# Pairing a minibinder with a strand of a DUF427 protein

An exposed β-strand poses a chemical problem: its backbone offers hydrogen bonds, but water already satisfies them, so a partner must also suit the surrounding side chains. On this target, a bacterial DUF427 domain-containing protein, those are a mixture of hydrophobic, aromatic and charged groups.

Target sequence: MVVRVGDKVIADTTDALTLQEATYPPVYYIPLSDVDESALQRTDHSTYCPYKGDASYYSIGDLENVVWSYETPYPEVAPIEKRVAFYTNKVELTVVNTD

Starting minibinder, 89 residues: QKRELRFEETFEEDGSTYKLDIYELKDKKGDTYAKVFLDKKNEKKSERTLYIMPFPKSRLREELLKLLKSAKLSKELAEKIMKEVEKEQ

Co-folded model of the target and the binder:
Amino acid sequence: MVVRVGDKVIADTTDALTLQEATYPPVYYIPLSDVDESALQRTDHSTYCPYKGDASYYSIGDLENVVWSYETPYPEVAPIEKRVAFYTNKVELTVVNTD
Amino acid sequence: QKRELRFEETFEEDGSTYKLDIYELKDKKGDTYAKVFLDKKNEKKSERTLYIMPFPKSRLREELLKLLKSAKLSKELAEKIMKEVEKEQ
Repeated sequence: MVVRVGDKVIADTTDALTLQEATYPPVYYIPLSDVDESALQRTDHSTYCPYKGDASYYSIGDLENVVWSYETPYPEVAPIEKRVAFYTNKVELTVVNTD
Repeated sequence: QKRELRFEETFEEDGSTYKLDIYELKDKKGDTYAKVFLDKKNEKKSERTLYIMPFPKSRLREELLKLLKSAKLSKELAEKIMKEVEKEQ
């Protein structure tokens, strides 16, 4: 799985976690270790989810708050810890089959 | 609104491990809802899917069986799990 903004690769992973919440589209949580962290600027924006906890946000250049993370997720969703998700209408996300 | 853990078990099938957690809580009207968390992991394939499904408790059998089918559990295992869940309700 590869995430791009323009020609720049922001993330490249084989270890994405799929979060399937109710009838919503799936959200991919990518290990932060597979992200170019130098491309992310943490902001002071935050939101709350009663299932997951407090979300922190990052910008990519001029794309404001297009990345989020649950840095201290509730225990039931602990597997999303140390992972980030992207607004797929703001970045290019491509699933690559390499198996 | 205080949630209560009603079921917690792990299962294995076809190289995947599953952790099923079911919580129960009441809304402001006193209606009872279930929150189901299913963590499906296959380490050999490096695959992990976490399912989160809230629904009215009156729909537990229908919605849980649908979730287990969507996660690709066999019919036999899904019915066994459903029976175990129903014993603890």

Every structure and every effect on binding described here is computed, not measured.

The binder's fourth strand pairs with the backbone of target Thr18, Gln20 and Ala22, while its second and third strands face target loops carrying Tyr51, Glu76 and Val77. Each trial makes one or more swaps in the incumbent, the best design so far, and is compared with it. Swaps always name binder residues and are kept only when the variant becomes the incumbent.

## The pairing strand

Trial 1 combines R48L and I52L. Binder Arg48 rests against target Leu17 and Pro79, and binder Ile52 against target Leu19 and Glu21. The variant is predicted to bind far more weakly. It has no reliable placement on the target, and either the lost arginine or the altered branching at position 52 could be responsible.

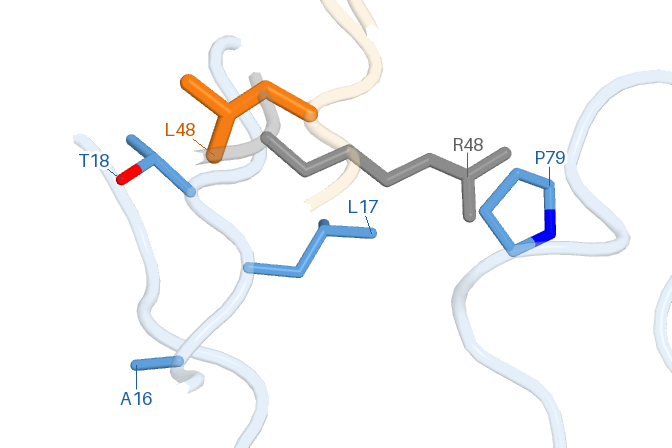
R48L overlaid on the earlier pose near target Leu17 and Pro79, with the old side chain gray, the new one orange and target residues blue. These views use one predicted model apiece and draw its polar contacts as dashes; the discussion ignores those that don't recur across predictions.

Trial 2 pairs R48N with L50F. Binder Leu50 lies against target Leu19 and Val77, next to the patch covered by binder Arg48. Much weaker binding is predicted, with no dependable arrangement of the complex. Asparagine may lack arginine's reach, but its effect cannot be separated from that of the new ring.

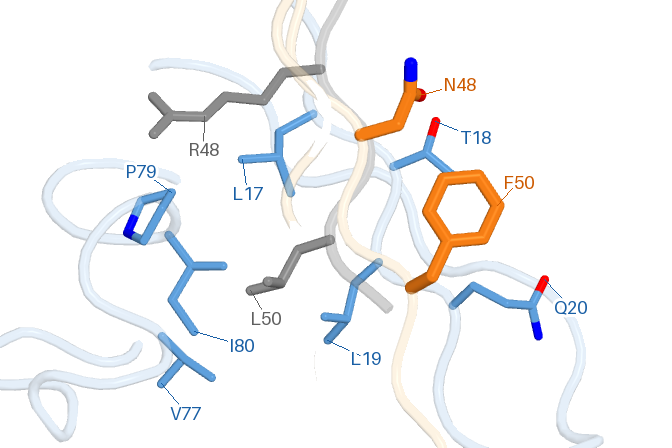
R48N and L50F overlaid on the earlier pose, with target Leu17, Leu19, Val77 and Pro79.

Trial 3 makes R48K alone, keeping a positive charge over target Leu17 and Pro79. This design is predicted to bind far more weakly, and its position becomes uncertain. Charge alone therefore seems insufficient; arginine's flat guanidinium group may offer a packing surface that lysine lacks.

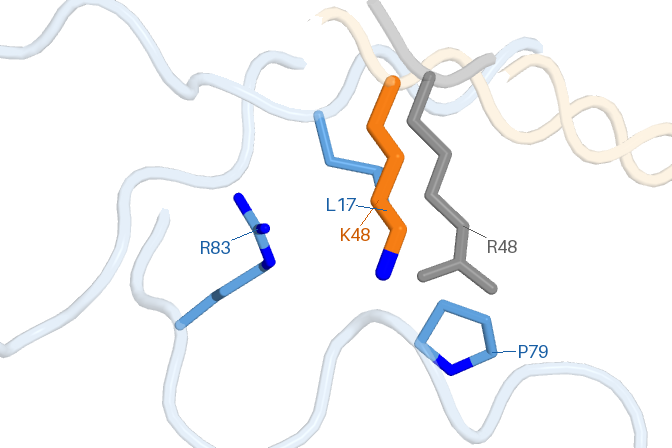
R48K beside target Leu17, Pro79 and Arg83.

## The third strand and its neighbours

Trial 4 introduces Q1N at the binder's amino terminus and Y33E in its third strand. Neither old residue holds a lasting contact with the target. The variant is predicted to bind more tightly and becomes the incumbent, carrying both swaps forward. Binder Glu33 only grazes target Tyr51 and binder Asn1 stays free of the target, so the contacts do not explain the gain.

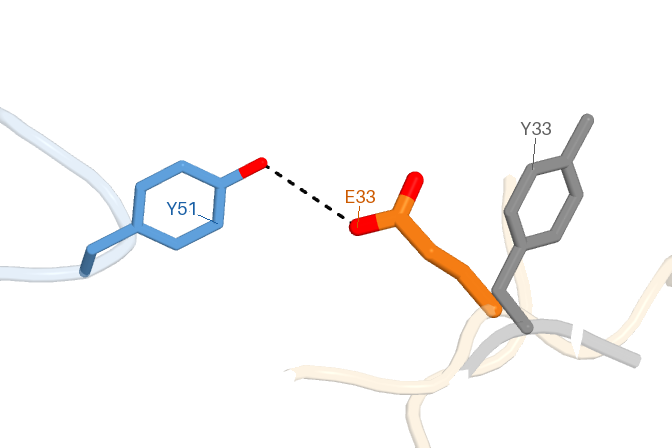
Y33E near target Tyr51.

Trial 5 tries F37H and I52V. Binder Phe37 covers target Glu76 and Val77, while binder Ile52 meets target Leu19 and Glu21. The prediction is weaker binding. His37 keeps only target Glu76, and Val52 retains its backbone hydrogen bonds but loses its packing. Although binder Leu50 now reaches target Pro79, less hydrophobic surface is probably buried overall.

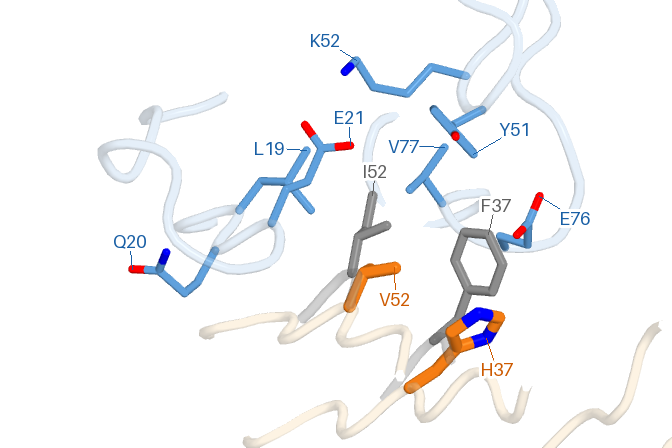
F37H and I52V among target Leu19, Glu21, Glu76 and Val77.

Trial 6 changes the same two packing residues with F37W and I52L. The result is predicted to bind much more weakly. Trp37 still covers target Glu76 and Val77, whereas Leu52 touches target Glu21 and Tyr51 but leaves Leu19. That shift may be costly, as may the bulkier indole ring.

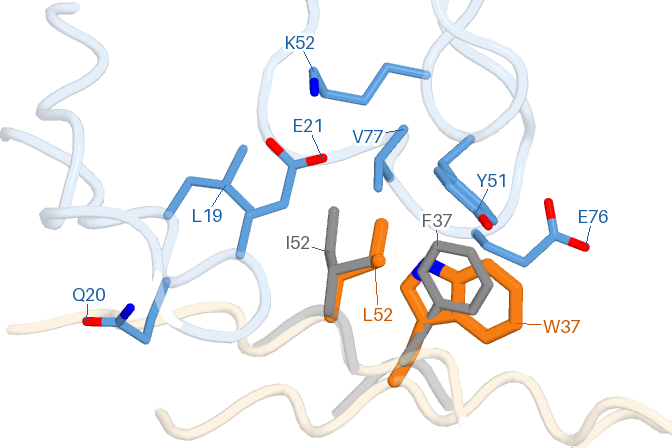
F37W and I52L with target Leu19, Glu21, Tyr51, Glu76 and Val77.

Trial 7 brings in K35R and L50R, where binder Lys35 leans on target Tyr51 and binder Leu50 on target Leu19 and Val77. Predicted binding is far weaker, and no trustworthy complex emerges. Burying a charge in the hydrophobic patch under position 50 is a plausible cause, though neither swap is tested alone.

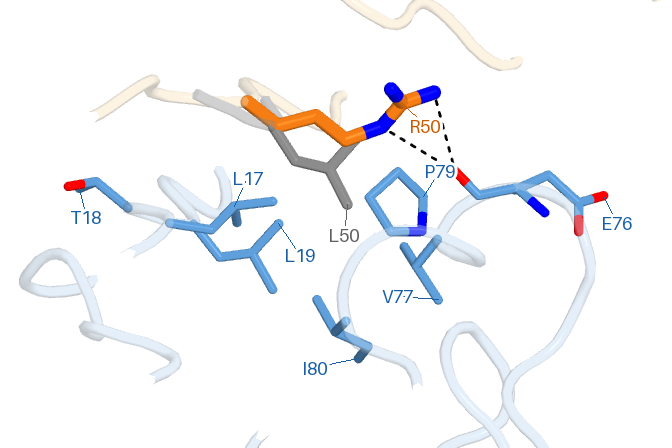
L50R facing target Leu17, Leu19, Val77 and Pro79.

Trial 8 couples R3I with L50Y, replacing a loop arginine that forms a salt bridge with target Glu76 and the leucine over target Leu19 and Val77. The design is predicted to bind about as tightly as the incumbent, which stays. Ile3 makes no lasting contact, but Tyr50 spreads across target Leu17, Leu19, Val77 and Pro79 and hydrogen-bonds to the Glu76 backbone. A gain at one position may offset a loss at the other.

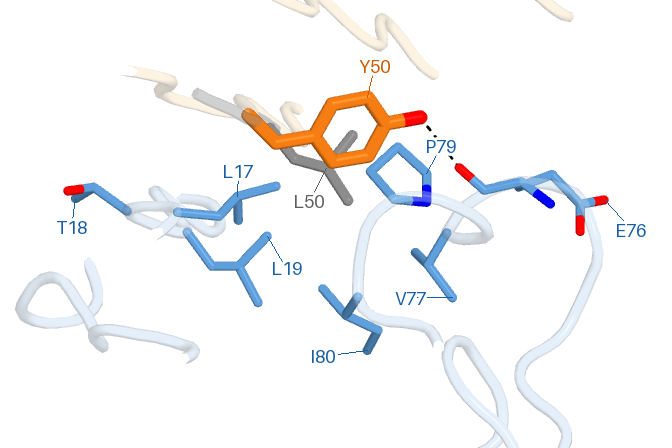
L50Y with target Leu17, Leu19, Glu76, Val77 and Pro79.

## Around the target's Gln20 and Tyr51

Trial 9 makes E33G and I52M. Binder Glu33 brushes target Tyr51, and binder Ile52 sits on target Leu19 and Glu21. The pair is predicted to bind far more weakly, with no settled docking. Glycine tends to destabilize strands and methionine lacks isoleucine's strand-favoring β-branch, so either could loosen the sheet.

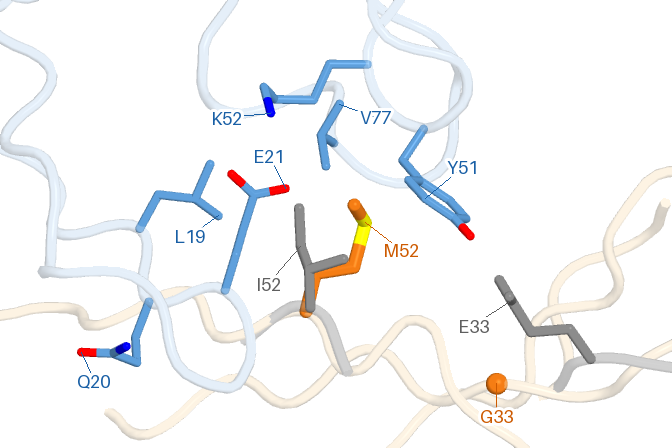
E33G and I52M near target Leu19, Glu21 and Tyr51.

Trial 10 applies Y51H to the binder's own Tyr51, which lies across the strand pair against target Gln20. Binding is predicted to be much weaker. The complex is too uncertain to read new contacts from, but the smaller, more polar ring probably covers the glutamine less well or gives the strand less support.

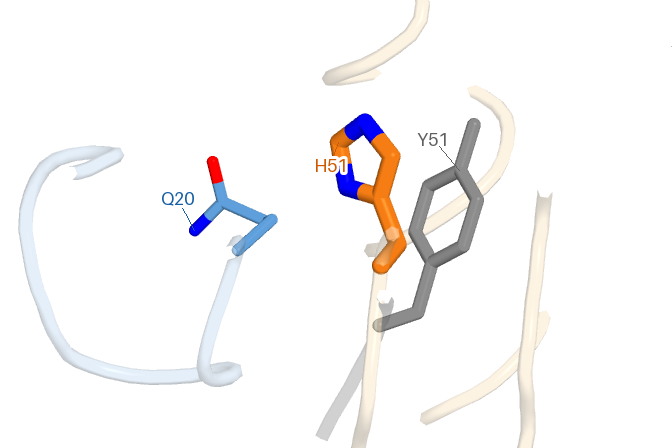
Binder swap Y51H opposite target Gln20.

## The rim of the interface

Trial 11 reverses a charge with E33K, where the glutamate lightly touches target Tyr51. Predicted binding is essentially unchanged, and the incumbent remains. Lys33 has no persistent target contact, suggesting that a negative charge here matters little in this design.

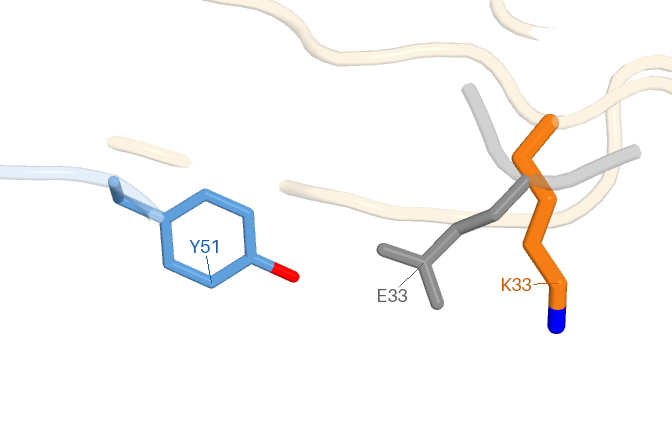
E33K near target Tyr51.

Trial 12 repeats E33K and adds S46T, at a fourth-strand serine that skims target Thr14 and Asp15. This variant is predicted to bind far more weakly and cannot be placed reliably. Since E33K alone is neutral, the evidence points to S46T or the combination, although the serine's faint contacts do not explain so large an effect.

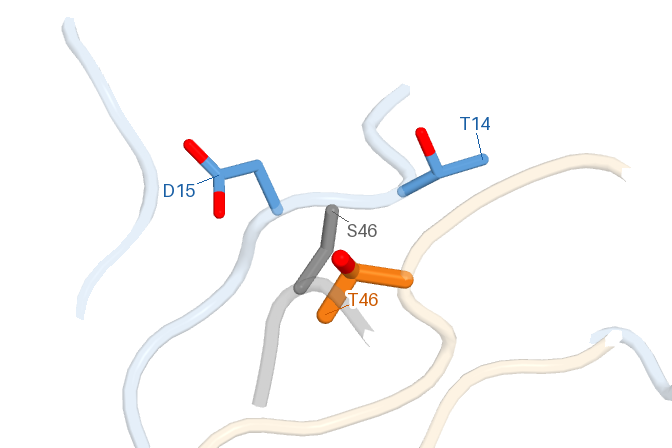
S46T beside target Thr14 and Asp15.

Trial 13 joins D21E to E33S. Binder Asp21, in the second strand, has no regular target partner, and binder Glu33 just reaches target Tyr51. Much weaker binding is predicted. The binder's new Glu21 grazes target Glu76, while Ser33 loses touch with the target. Repulsion between the acids may contribute, but these small changes leave the size of the loss unexplained.

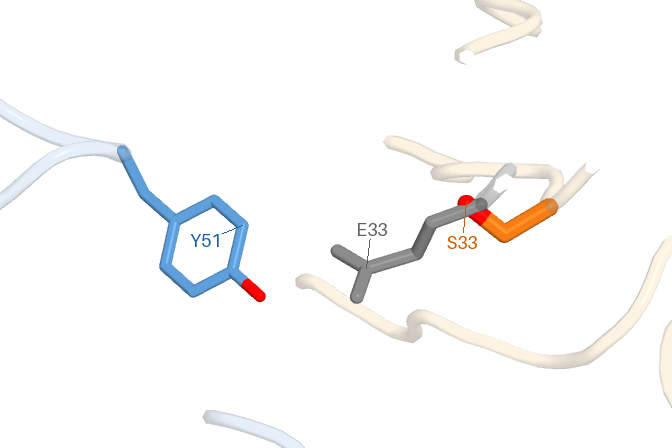
E33S near target Tyr51.

## Along the paired strands

Trial 14 tests P54K, at a fourth-strand proline resting on target Tyr51. The variant is predicted to bind more weakly, even though Lys54 keeps that contact and adds a hydrogen bond to the tyrosine. An exposed hydrogen bond may be worth less than proline's rigidity.

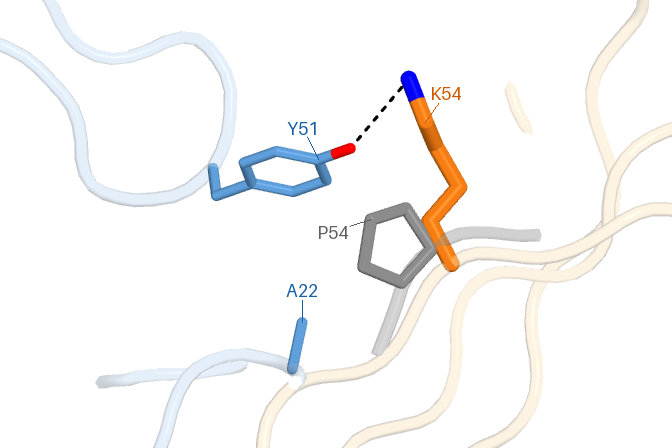
P54K with target Ala22 and Tyr51.

Trial 15 combines Y23F and I52T. Binder Tyr23 lies against target Glu76, and binder Ile52 against target Leu19 and Glu21. The prediction is far weaker binding, without a credible bound arrangement. Threonine keeps the β-branch but brings a hydroxyl to a hydrophobic contact, while phenylalanine removes one near an acid; either could hurt.

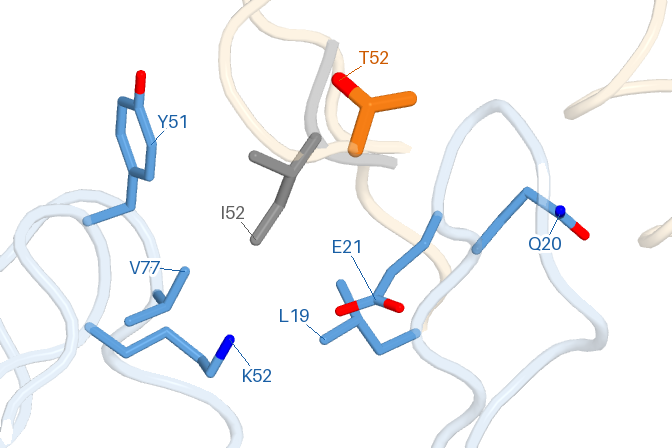
I52T among target Leu19, Gln20 and Glu21.

Trial 16 makes R48I. The arginine covers target Leu17 and Pro79 and sits close to the like charge of target Arg83. The design is predicted to bind much more weakly, and its placement is unresolved. As with lysine, the likely cost is losing arginine's reach and shape, which seems to outweigh any relief from repulsion.

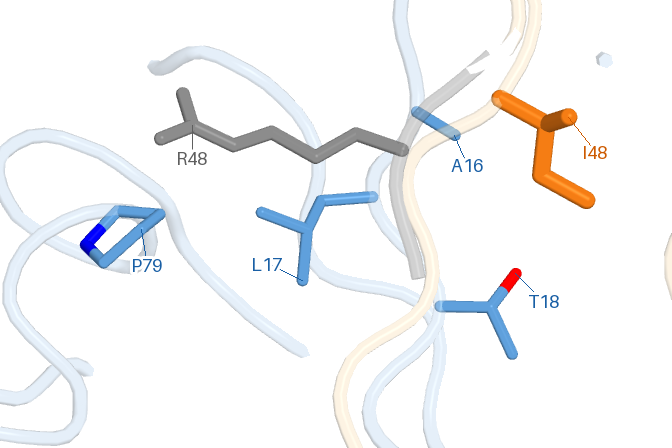
R48I beside target Leu17, Thr18 and Pro79.

## Between the target's Tyr51 and Glu76

Trial 17 introduces K35L, where the lysine leans on target Tyr51. The variant is predicted to bind more tightly and takes over as the incumbent. Leu35 meets the same ring, probably with less cost in shedding water than a charged side chain. Elsewhere, binder Arg3 gains a hydrogen bond to the backbone of target Pro50, binder Tyr23 gains one to target Glu76, and binder Ile52 reaches target Lys52.

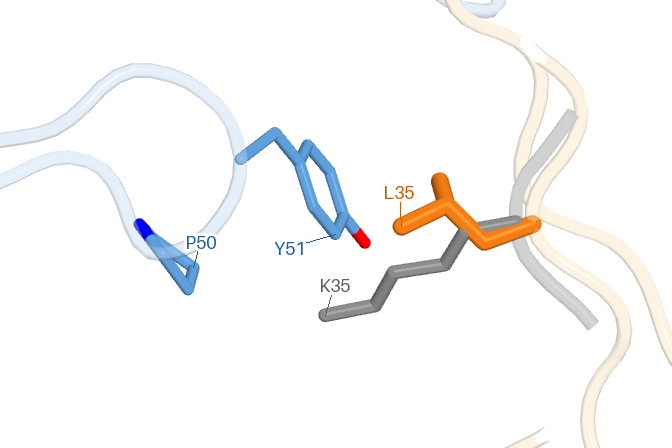
K35L with target Pro50 and Tyr51.

Trial 18 pairs L35F with F37V. Binder Leu35 touches target Tyr51, and binder Phe37 covers target Glu76 and Val77. Tighter binding is predicted, so both swaps enter the incumbent. Phe35 now spans all of those target residues, while Val37 keeps Glu76. Binder Arg3 and Glu33 also settle against target Tyr51.

There are losses too: binder Tyr23 gives up its hydrogen bond, binder Leu50 leaves target Val77, and binder Ile52 leaves target Tyr51. The smaller valine may make room for a better-placed ring, but the credit belongs to the pair.

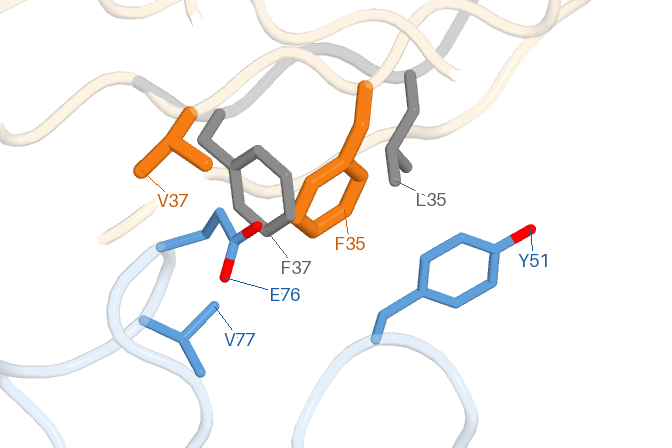
L35F and F37V facing target Tyr51, Glu76 and Val77.

Trial 19 tries Y23E and E33I. Binder Tyr23 rests on target Glu76, and binder Glu33 now both touches and hydrogen-bonds to target Tyr51. The variant is predicted to bind more weakly. Glu23 puts a negative charge near target Glu76, and Ile33 keeps the packing without the hydrogen bond. Binder Arg3 and Val37 lose contacts as binder Leu25, Leu50 and Ile52 gain others. Repulsion and lost hydrogen bonding are both plausible causes.

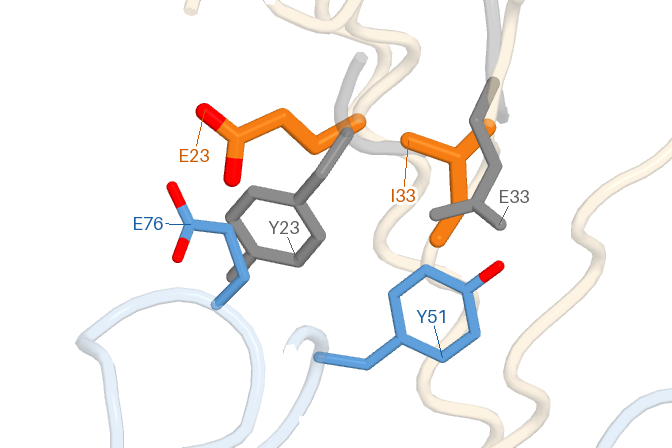
Y23E and E33I near target Tyr51 and Glu76, with the old binder overlaid on the new pose.

## The whole interface

The best design is that of trial 18, which carries Q1N, Y33E, K35F and F37V relative to the start. It is predicted to bind far more tightly than the starting design, and its interface is modelled with confidence.

Final sequence: NKRELRFEETFEEDGSTYKLDIYELKDKKGDTEAFVVLDKKNEKKSERTLYIMPFPKSRLREELLKLLKSAKLSKELAEKIMKEVEKEQ

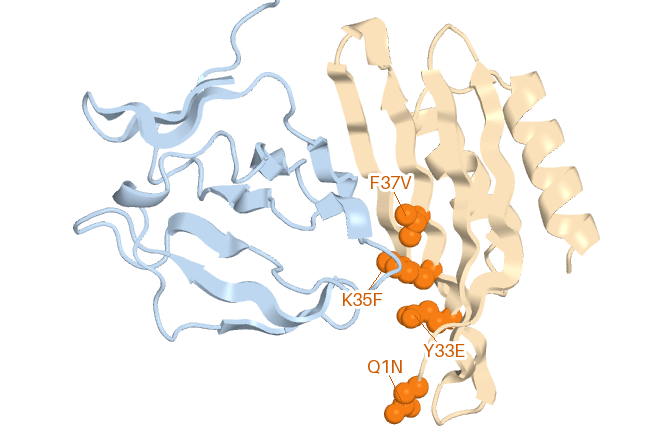
The final complex, with the target pale blue, the binder pale orange and side chains that differ from the start as orange spheres.

The predictions favor a binder whose positions 48, 50 and 52 pair with the target backbone from Thr18 to Ala22. On that strand, they prefer Arg48 over target Leu17 and Pro79, Tyr51 against target Gln20, Ile52 on target Leu19, and Pro54 beside target Tyr51. Binder position 50 suits leucine, with tyrosine a possible alternative.

Facing the target's loops, they favor a hydrophobic residue at binder position 35, best as phenylalanine with valine at 37, bridging target Tyr51, Glu76 and Val77. Binder Arg3 and Tyr23 supply compatible partners for target Glu76.

They argue against replacing binder Arg48, even with lysine, or trading binder Tyr51 for histidine or Pro54 for lysine. Paired swaps also suggest, less firmly, avoiding a charge at binder position 50, an acid at 23, threonine at 46 and substitutes for isoleucine at 52.